# Interface mutations in a minibinder against a Lambda NinG family protein

The target is a Lambda NinG family protein from a marine sediment metagenome.

Target sequence: MTAKKEVWKWCSLYIRLRDSIDYCREAGIALDSGVVRCCSCGEIKQWRRGDAGHYIPRGSRGASGVYFDERNIHFQCSDCNAFRQGNAENYRDFMLHKYGQDVIDKLRWLDSNQSYKYKLTGLELYYKQAYEELVELAKKGDIE

Starting binder sequence: MKKDFTLSDSDMATLRKAKKEGTGQVEVNGVIIFYRDGKLHYLADGEEKEVDGDELIVFLIKNYPPSLDTLLNLLSLDIPN

The two are predicted to dock like this:
């Protein structure tokens, strides 16, 4: 398929597992349990059973400098992502809590001022390796 | 685990200016990234190579792992002026 779609495959896997591991660490739960909280509604899901949802939407352009920015993408249950139009107000509250206004402002600036629609080999490699590292991290879990 | 090859906003402004002018450089962690004759290059560990932004990112991932922010900024250099 297209290079952008191949990058998204790895990015989506990485994001969902990242948020699962972050949640499990925060909650004191085994990292391989796979549970995660939807950033916008708080519902608990298995990470494979939800989406990687964009805070600043991708739009029809697809060329935005934040489309693959991991600060702009978090786990969302399918209802929030698909049917609640991204649940934008609650997502915004989540973003303010997690990152603060300065990061949100930077993401908006990048969205308007940066693009990457050429070769994506480096970005694909980055997310593939990042995902594979998280898989190994989850396997090790709390075995100590 | 991302090691700390990061380009500040000032570094990126310098590189974008260098792209426009066809010459100029930044140096971070012993890696020199520069334009010469309108073409992007790196110099690291005695190796100098002409690259595009994507090829530079592949090199950095293997040798000087970049932050995602830096990776995305470097990728933007592949957009025509």
């Amino acid at each position: 398929m297209t290079a952008k779609k191949e990058v998204w495959k790895w990015c989506s896997l990485y994001i969902r597992l990242r948020d699962s591991i972050d949640y499990c660490r925060e909650a004191g739960i085994a990292l391989d349990s796979g549970v995660v909280r939807c950033c916008s509604c708080g519902e608990i899901k298995q990470w494979r059973r939800g989406d990687a949802g964009h805070y600043i939407p991708r739009g029809s352009r697809g060329a935005s400098g934040v489309y693959f920015d991991e600060r702009n993408i978090h786990f969302q249950c399918s209802d929030c992502n698909a049917f609640r139009q991204g649940n934008a107000e609650n997502y915004r509250d989540f973003m303010l809590h997690k990152y603060g206004q300065d990061v949100i402002d930077k993401l908006r600036w990048l969205d308007s001022n940066q693009s990457y629609k050429y070769k994506l080999t480096g970005l694909e490699l980055y997310y593939k390796q990042a995902y594979e590292e998280l898989v190994e991290l989850a396997k090790k879990g709390d075995i100590e | 685990m991302k090691k700390d090859f990061t380009l500040s906003d000032s570094d990126m402004a310098t590189l974008r200016k260098a792209k426009k002018e066809g010459t100029g450089q930044v140096e971070v962690n012993g890696v020199i990234i520069f334009y010469r004759d309108g073409k992007l290059h790196y110099l690291a560990d005695g190796e100098e190579k002409e690259v595009d932004g994507d090829e530079l990112i592949v090199f950095l991932i293997k040798n000087y792992p970049p932050s995602l922010d830096t990776l995305l900024n470097l990728l933007s250099l592949d957009i025509p002026n």

All structures and binding outcomes here are computer predictions, not measurements.

## The C-terminal loop and helix 2

The first step is I79→N, in the binder's C-terminal loop, where isoleucine rests against target S115 and Y118. Predicted binding is improved, and the variant becomes the working design. N79 trades that packing for a hydrogen bond to the backbone of S115. A small polar side chain probably suits this spot better than a hydrophobic one.

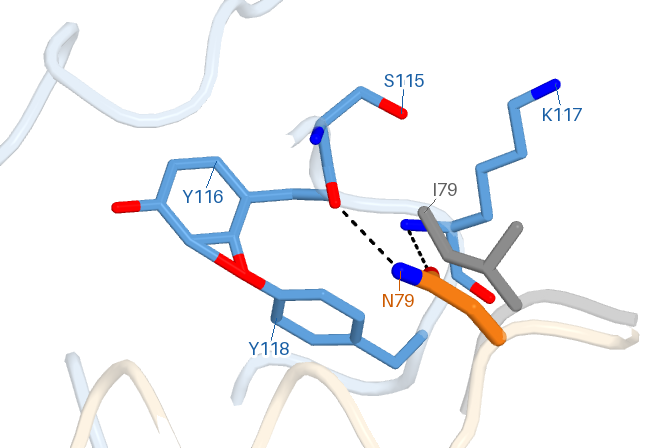
I79→N beside target S115, Y116, K117 and Y118, with the old side chain gray, the new one orange and target residues blue. The close-ups each come from a single predicted structure, whose polar contacts are dashed; the text follows the consensus of the predictions, so the two can differ.

In binder helix 2, I61→Y replaces a side chain lying against target G122, L125 and Y126. The variant scores far below the working design and is dropped. Tyrosine touches L125, Y126 and Q129 and hydrogen-bonds to the Y126 backbone, but its ring may be too bulky to let the helices sit well together.

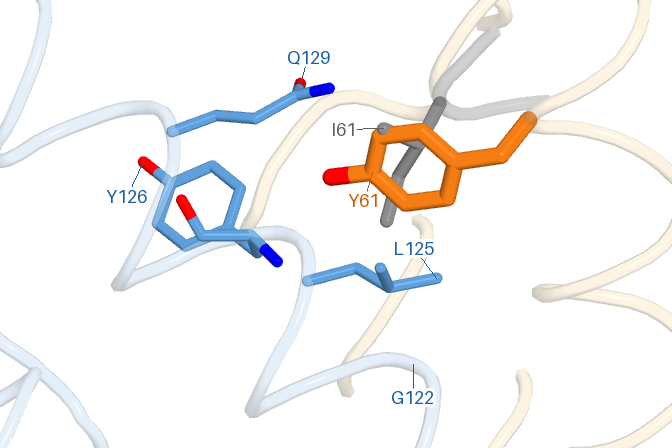
I61→Y with target G122, L125, Y126 and Q129.

The next step pairs I57→A with I61→V. Both isoleucines contact target G122, and I61 also meets L125 and Y126. The pair comes out ahead in the prediction and is kept. A57 only grazes G122, while V61 retains L125 and Y126. Smaller side chains may fit the target helix more comfortably, though neither mutation can be credited alone.

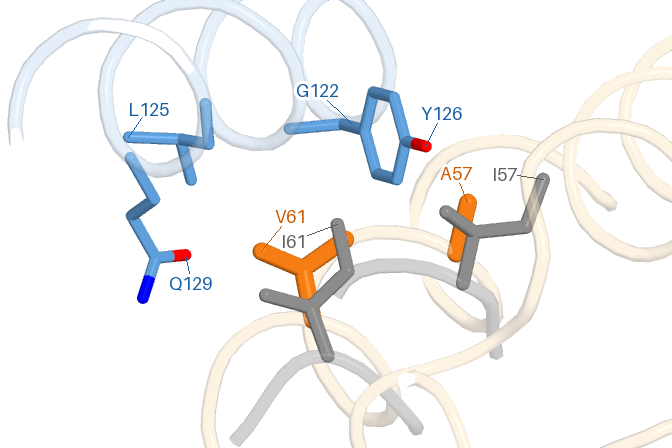
I57→A and I61→V facing target G122, L125, Y126 and Q129.

## Helix 3 and its flanking loops

P65→R alters the binder loop leading into helix 3, where proline has no lasting contact with the target. The modelled interface improves, and R65 is carried forward. Arginine forms a salt bridge with target E133, which seems to outweigh the packing lost between binder L71 and target L123 and between binder D78 and target Y118.

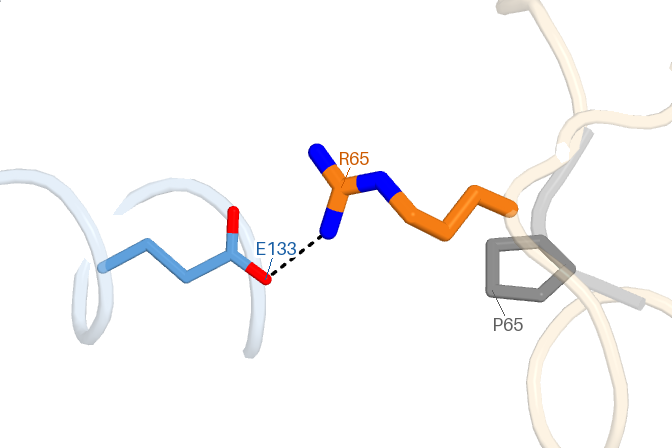
P65→R and target E133.

L75→R and N79→Y are made together. Binder L75 sits against target Y116 and L123, and N79 bonds to the S115 backbone. Predicted binding is sharply reduced, so neither is retained. R75 keeps Y116 and bonds to the S115 backbone but loses L123. Y79 hydrogen-bonds to Q114 and the S115 backbone and lies against Q114 and Y118. Elsewhere, binder D54 leaves target L120, and binder E55 loses its salt bridge to target K119. A charge in a hydrophobic patch or an oversized loop residue could each be responsible.

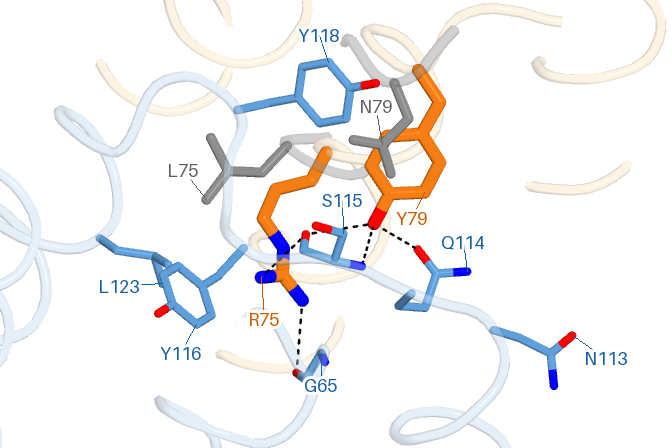
L75→R and N79→Y among target residues including Q114, S115, Y116, Y118 and L123.

## The polar rim and helix 2

K2→Q and D52→K change binder loop residues that respectively hydrogen-bond to target Q129 and form a salt bridge with target K119. This combination comes out behind in the prediction and is set aside. Neither replacement holds a target contact. The bridge from binder E55 to K119 also disappears, as do binder D54's packing with target L120 and one of its hydrogen bonds to T121. Placing a positive charge near K119 plausibly unsettles this whole acidic cluster.

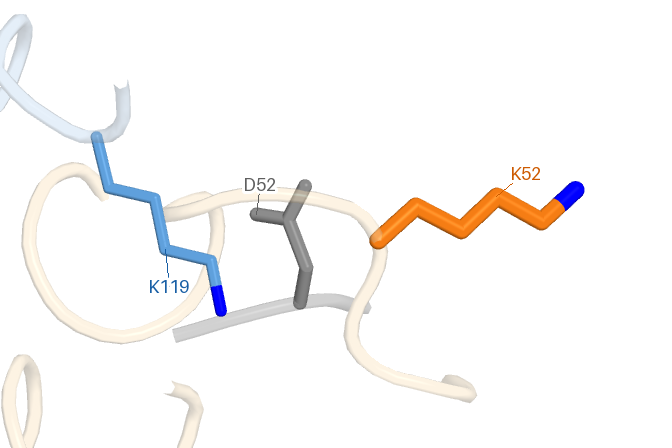
D52→K near target K119.

D11→Q changes a residue in binder helix 1 that does not engage the target. Predicted binding is unchanged, and D11 stays. Glutamine finds no partner either, which probably explains the indifference.

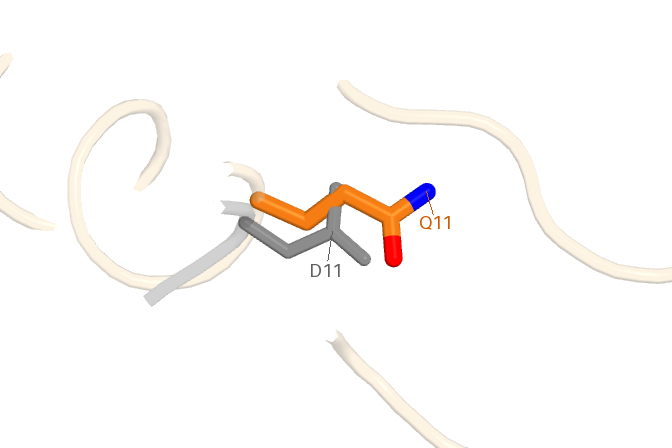
D11→Q, with no target residue near enough to draw.

V61→Q puts an amide where binder valine meets target L125 and Y126. The modelled interface deteriorates severely, and valine is retained. Glutamine touches the same residues, so the contacts alone do not explain the loss. A longer, polar side chain is likely costly to bury against this hydrophobic surface.

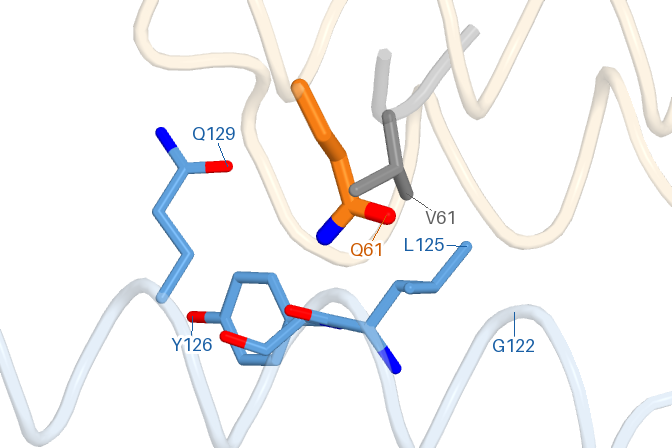
V61→Q opposite target G122, L125, Y126 and Q129.

D11→Q is then combined with D69→E. Binder D11 has no partner, whereas binder D69, in helix 3, forms salt bridges with target R71 and K106 and lies near the target's own D69. The variant scores level with the working design and is not adopted. Q11 remains free, and E69 keeps only the K106 bridge while escaping the nearby negative charge.

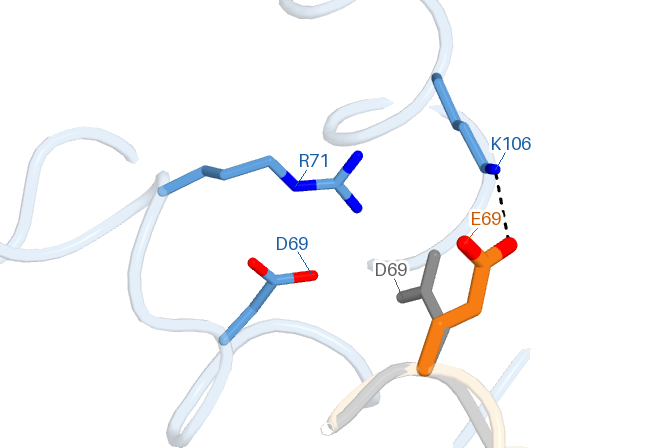
D69→E from the paired mutations, with target D69, R71 and K106.

Made alone, D69→E again lengthens the binder acid that pairs with target R71 and K106. It is predicted to be harmless but brings no gain, so aspartate remains. E69 once more bridges only to K106. The lost attraction to R71 and the relief from target D69 may roughly cancel, or this site may simply contribute little.

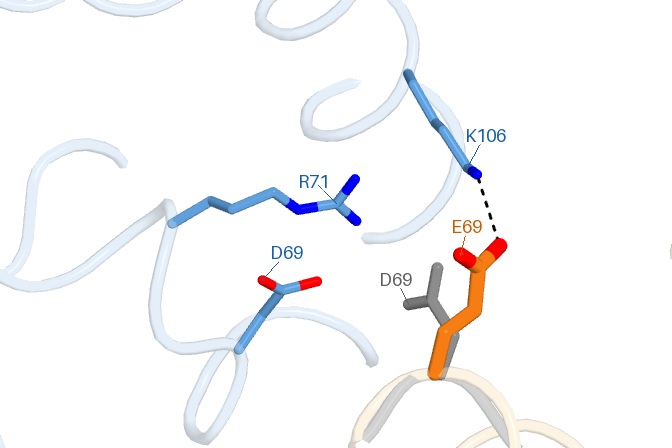
D69→E with target D69, R71 and K106.

K2→S shortens the binder lysine that hydrogen-bonds to target Q129. The prediction is essentially unmoved, and K2 stays. Serine makes no stable contact, so the bond appears dispensable. This points to D52→K as the likelier cause of the loss seen when it was paired with K2→Q.

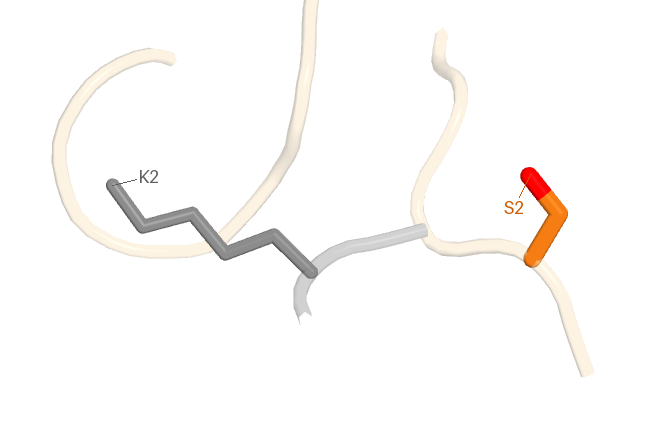
K2→S, with the old binder overlaid on the new pose and no target residue close enough to show.

In binder helix 1, R16→T replaces an arginine that only brushes target Q114 in the working design. Predicted binding holds steady, and the mutation is not kept. Threonine has no persistent contact, but there was apparently little to lose.

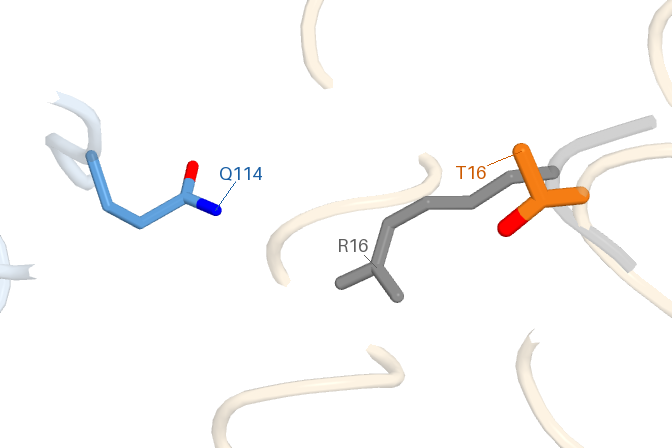
R16→T near target Q114.

K2→R preserves the positive charge of the binder residue bonded to target Q129. The variant comes out even in the prediction, leaving lysine in place. Arginine keeps that bond and adds a salt bridge to target E133, which may be redundant because binder R65 already pairs with E133 in the working design.

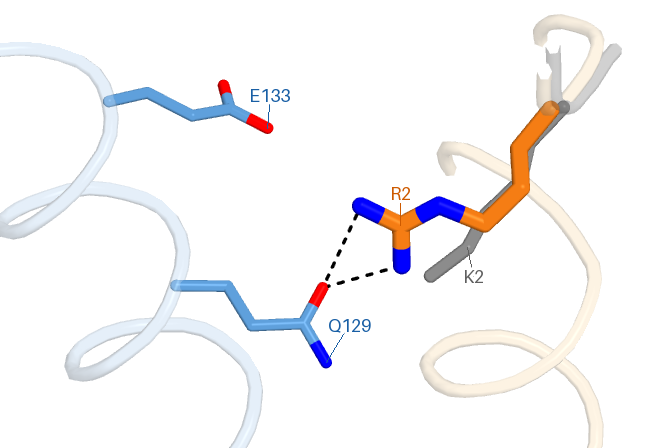
K2→R with target Q129 and E133.

A57→S adds a hydroxyl where binder helix 2 lightly touches target G122. The modelled interface neither improves nor deteriorates, and alanine is retained. Serine makes the same glancing contact, suggesting that either small residue fits.

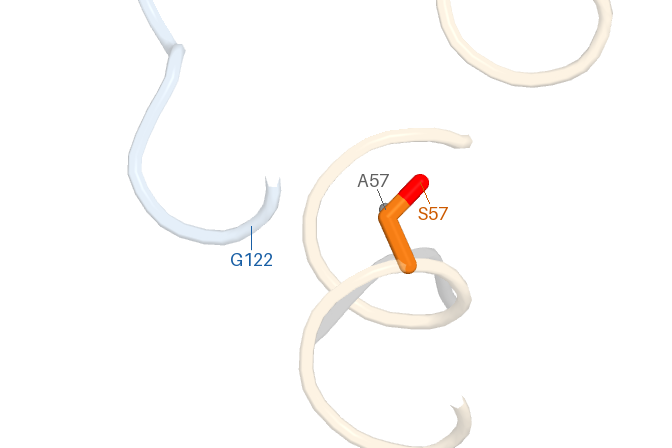
A57→S opposite target G122.

## The C-terminal loop and the face of helix 3

N79→T replaces the binder amide that bonds to the backbone of target S115. It scores about the same as the working design, which keeps N79. Threonine lacks that bond and just skims S115, Y116 and K117, while binder D78 gains contact with target K117. The advantage over isoleucine may therefore owe more to small size and polarity than to a particular hydrogen bond.

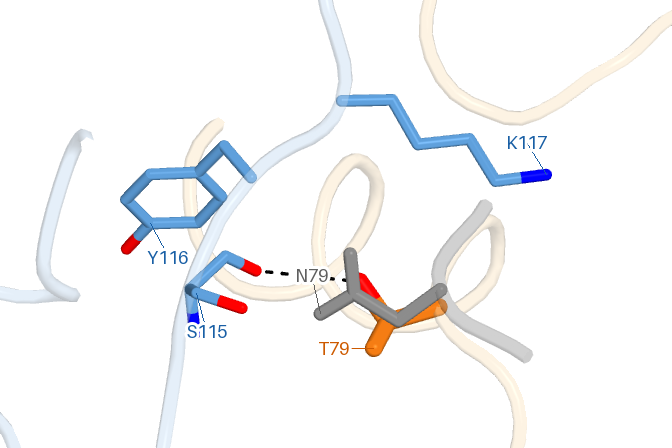
N79→T beside target S115, Y116 and K117.

D69→P removes the binder charge that lies among target R71, K106 and D69. Predicted binding is unchanged, and the mutation is not carried forward. Proline makes no lasting target contact, which suggests that the salt bridges, offset by the neighboring like charge, give little net benefit. Its position near the start of helix 3 may explain why the backbone tolerates it.

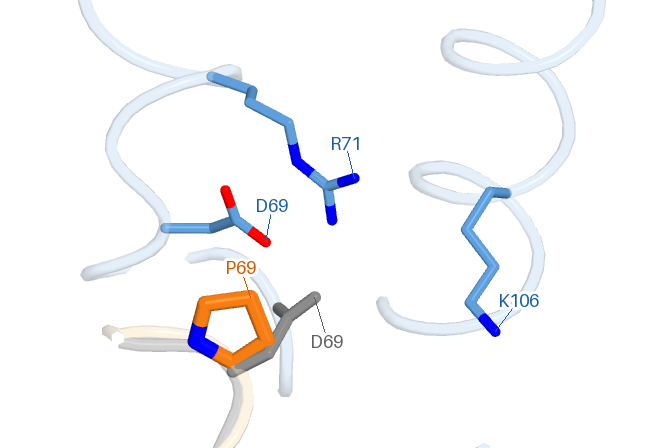
D69→P near target D69, R71 and K106.

L72→M changes a binder helix 3 leucine nestled against target D69, Y116 and L123. The mutation is predicted to be neutral, and leucine stays. Methionine loses target D69 but still covers Y116 and L123, probably the more important part of the contact.

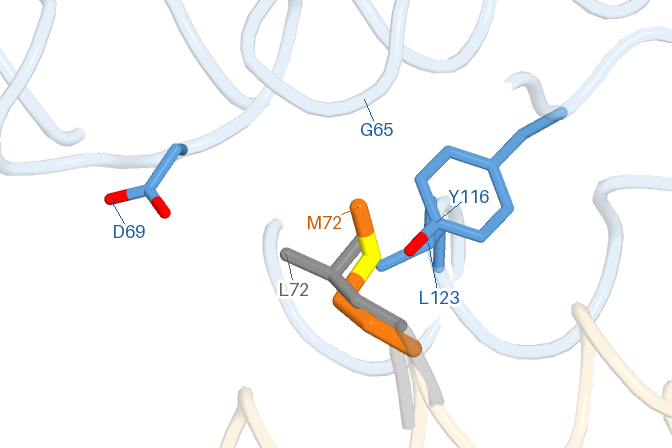
L72→M with target G65, D69, Y116 and L123.

## The interface as a whole

The best design carries I57→A, I61→V, P65→R and I79→N. It scores far above the starting binder, and its interface is predicted with confidence.

Final binder sequence: MKKDFTLSDSDMATLRKAKKEGTGQVEVNGVIIFYRDGKLHYLADGEEKEVDGDELAVFLVKNYRPSLDTLLNLLSLDNPN

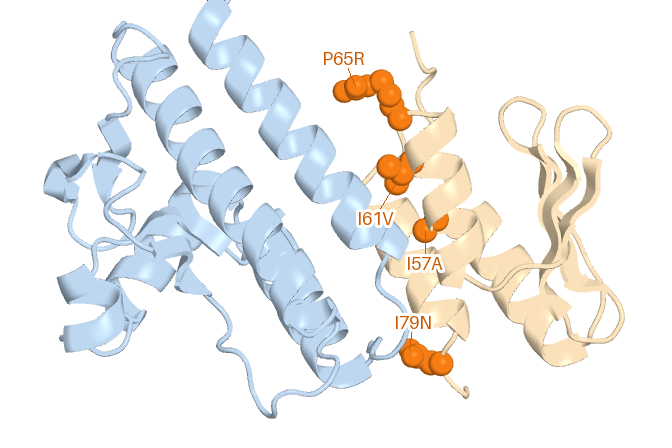
The final complex, with the target pale blue, the binder pale orange and side chains that differ from the start shown as orange spheres.

The predictions favor compact side chains where binder helix 2 meets the target helix spanning T121 to Y126. Binder position 61 is the most clearly sensitive: valine suits it, whereas tyrosine and glutamine are strongly disfavored. Alanine or serine serves at 57. On helix 3, binder L68, L71, L72 and L75 cover target Y116, L123, Y126 and Y127. Methionine is tolerated at 72, while the roles of L68 and L71, like that of V58 on helix 2, rest on modelled contacts alone.

Around this hydrophobic center, the predictions favor acidic binder residues at 52, 54 and 55 facing target K119 to G122, arginine at 65 to reach target E133, and a small polar residue at 79 beside target S115. Binder positions 2, 11, 16 and 69 accept substitutions without predicted gain. Besides bulk or polarity at 61, the changes to avoid are a positive charge at 52 and arginine at 75 combined with tyrosine at 79, although both of these cautions come from paired mutations.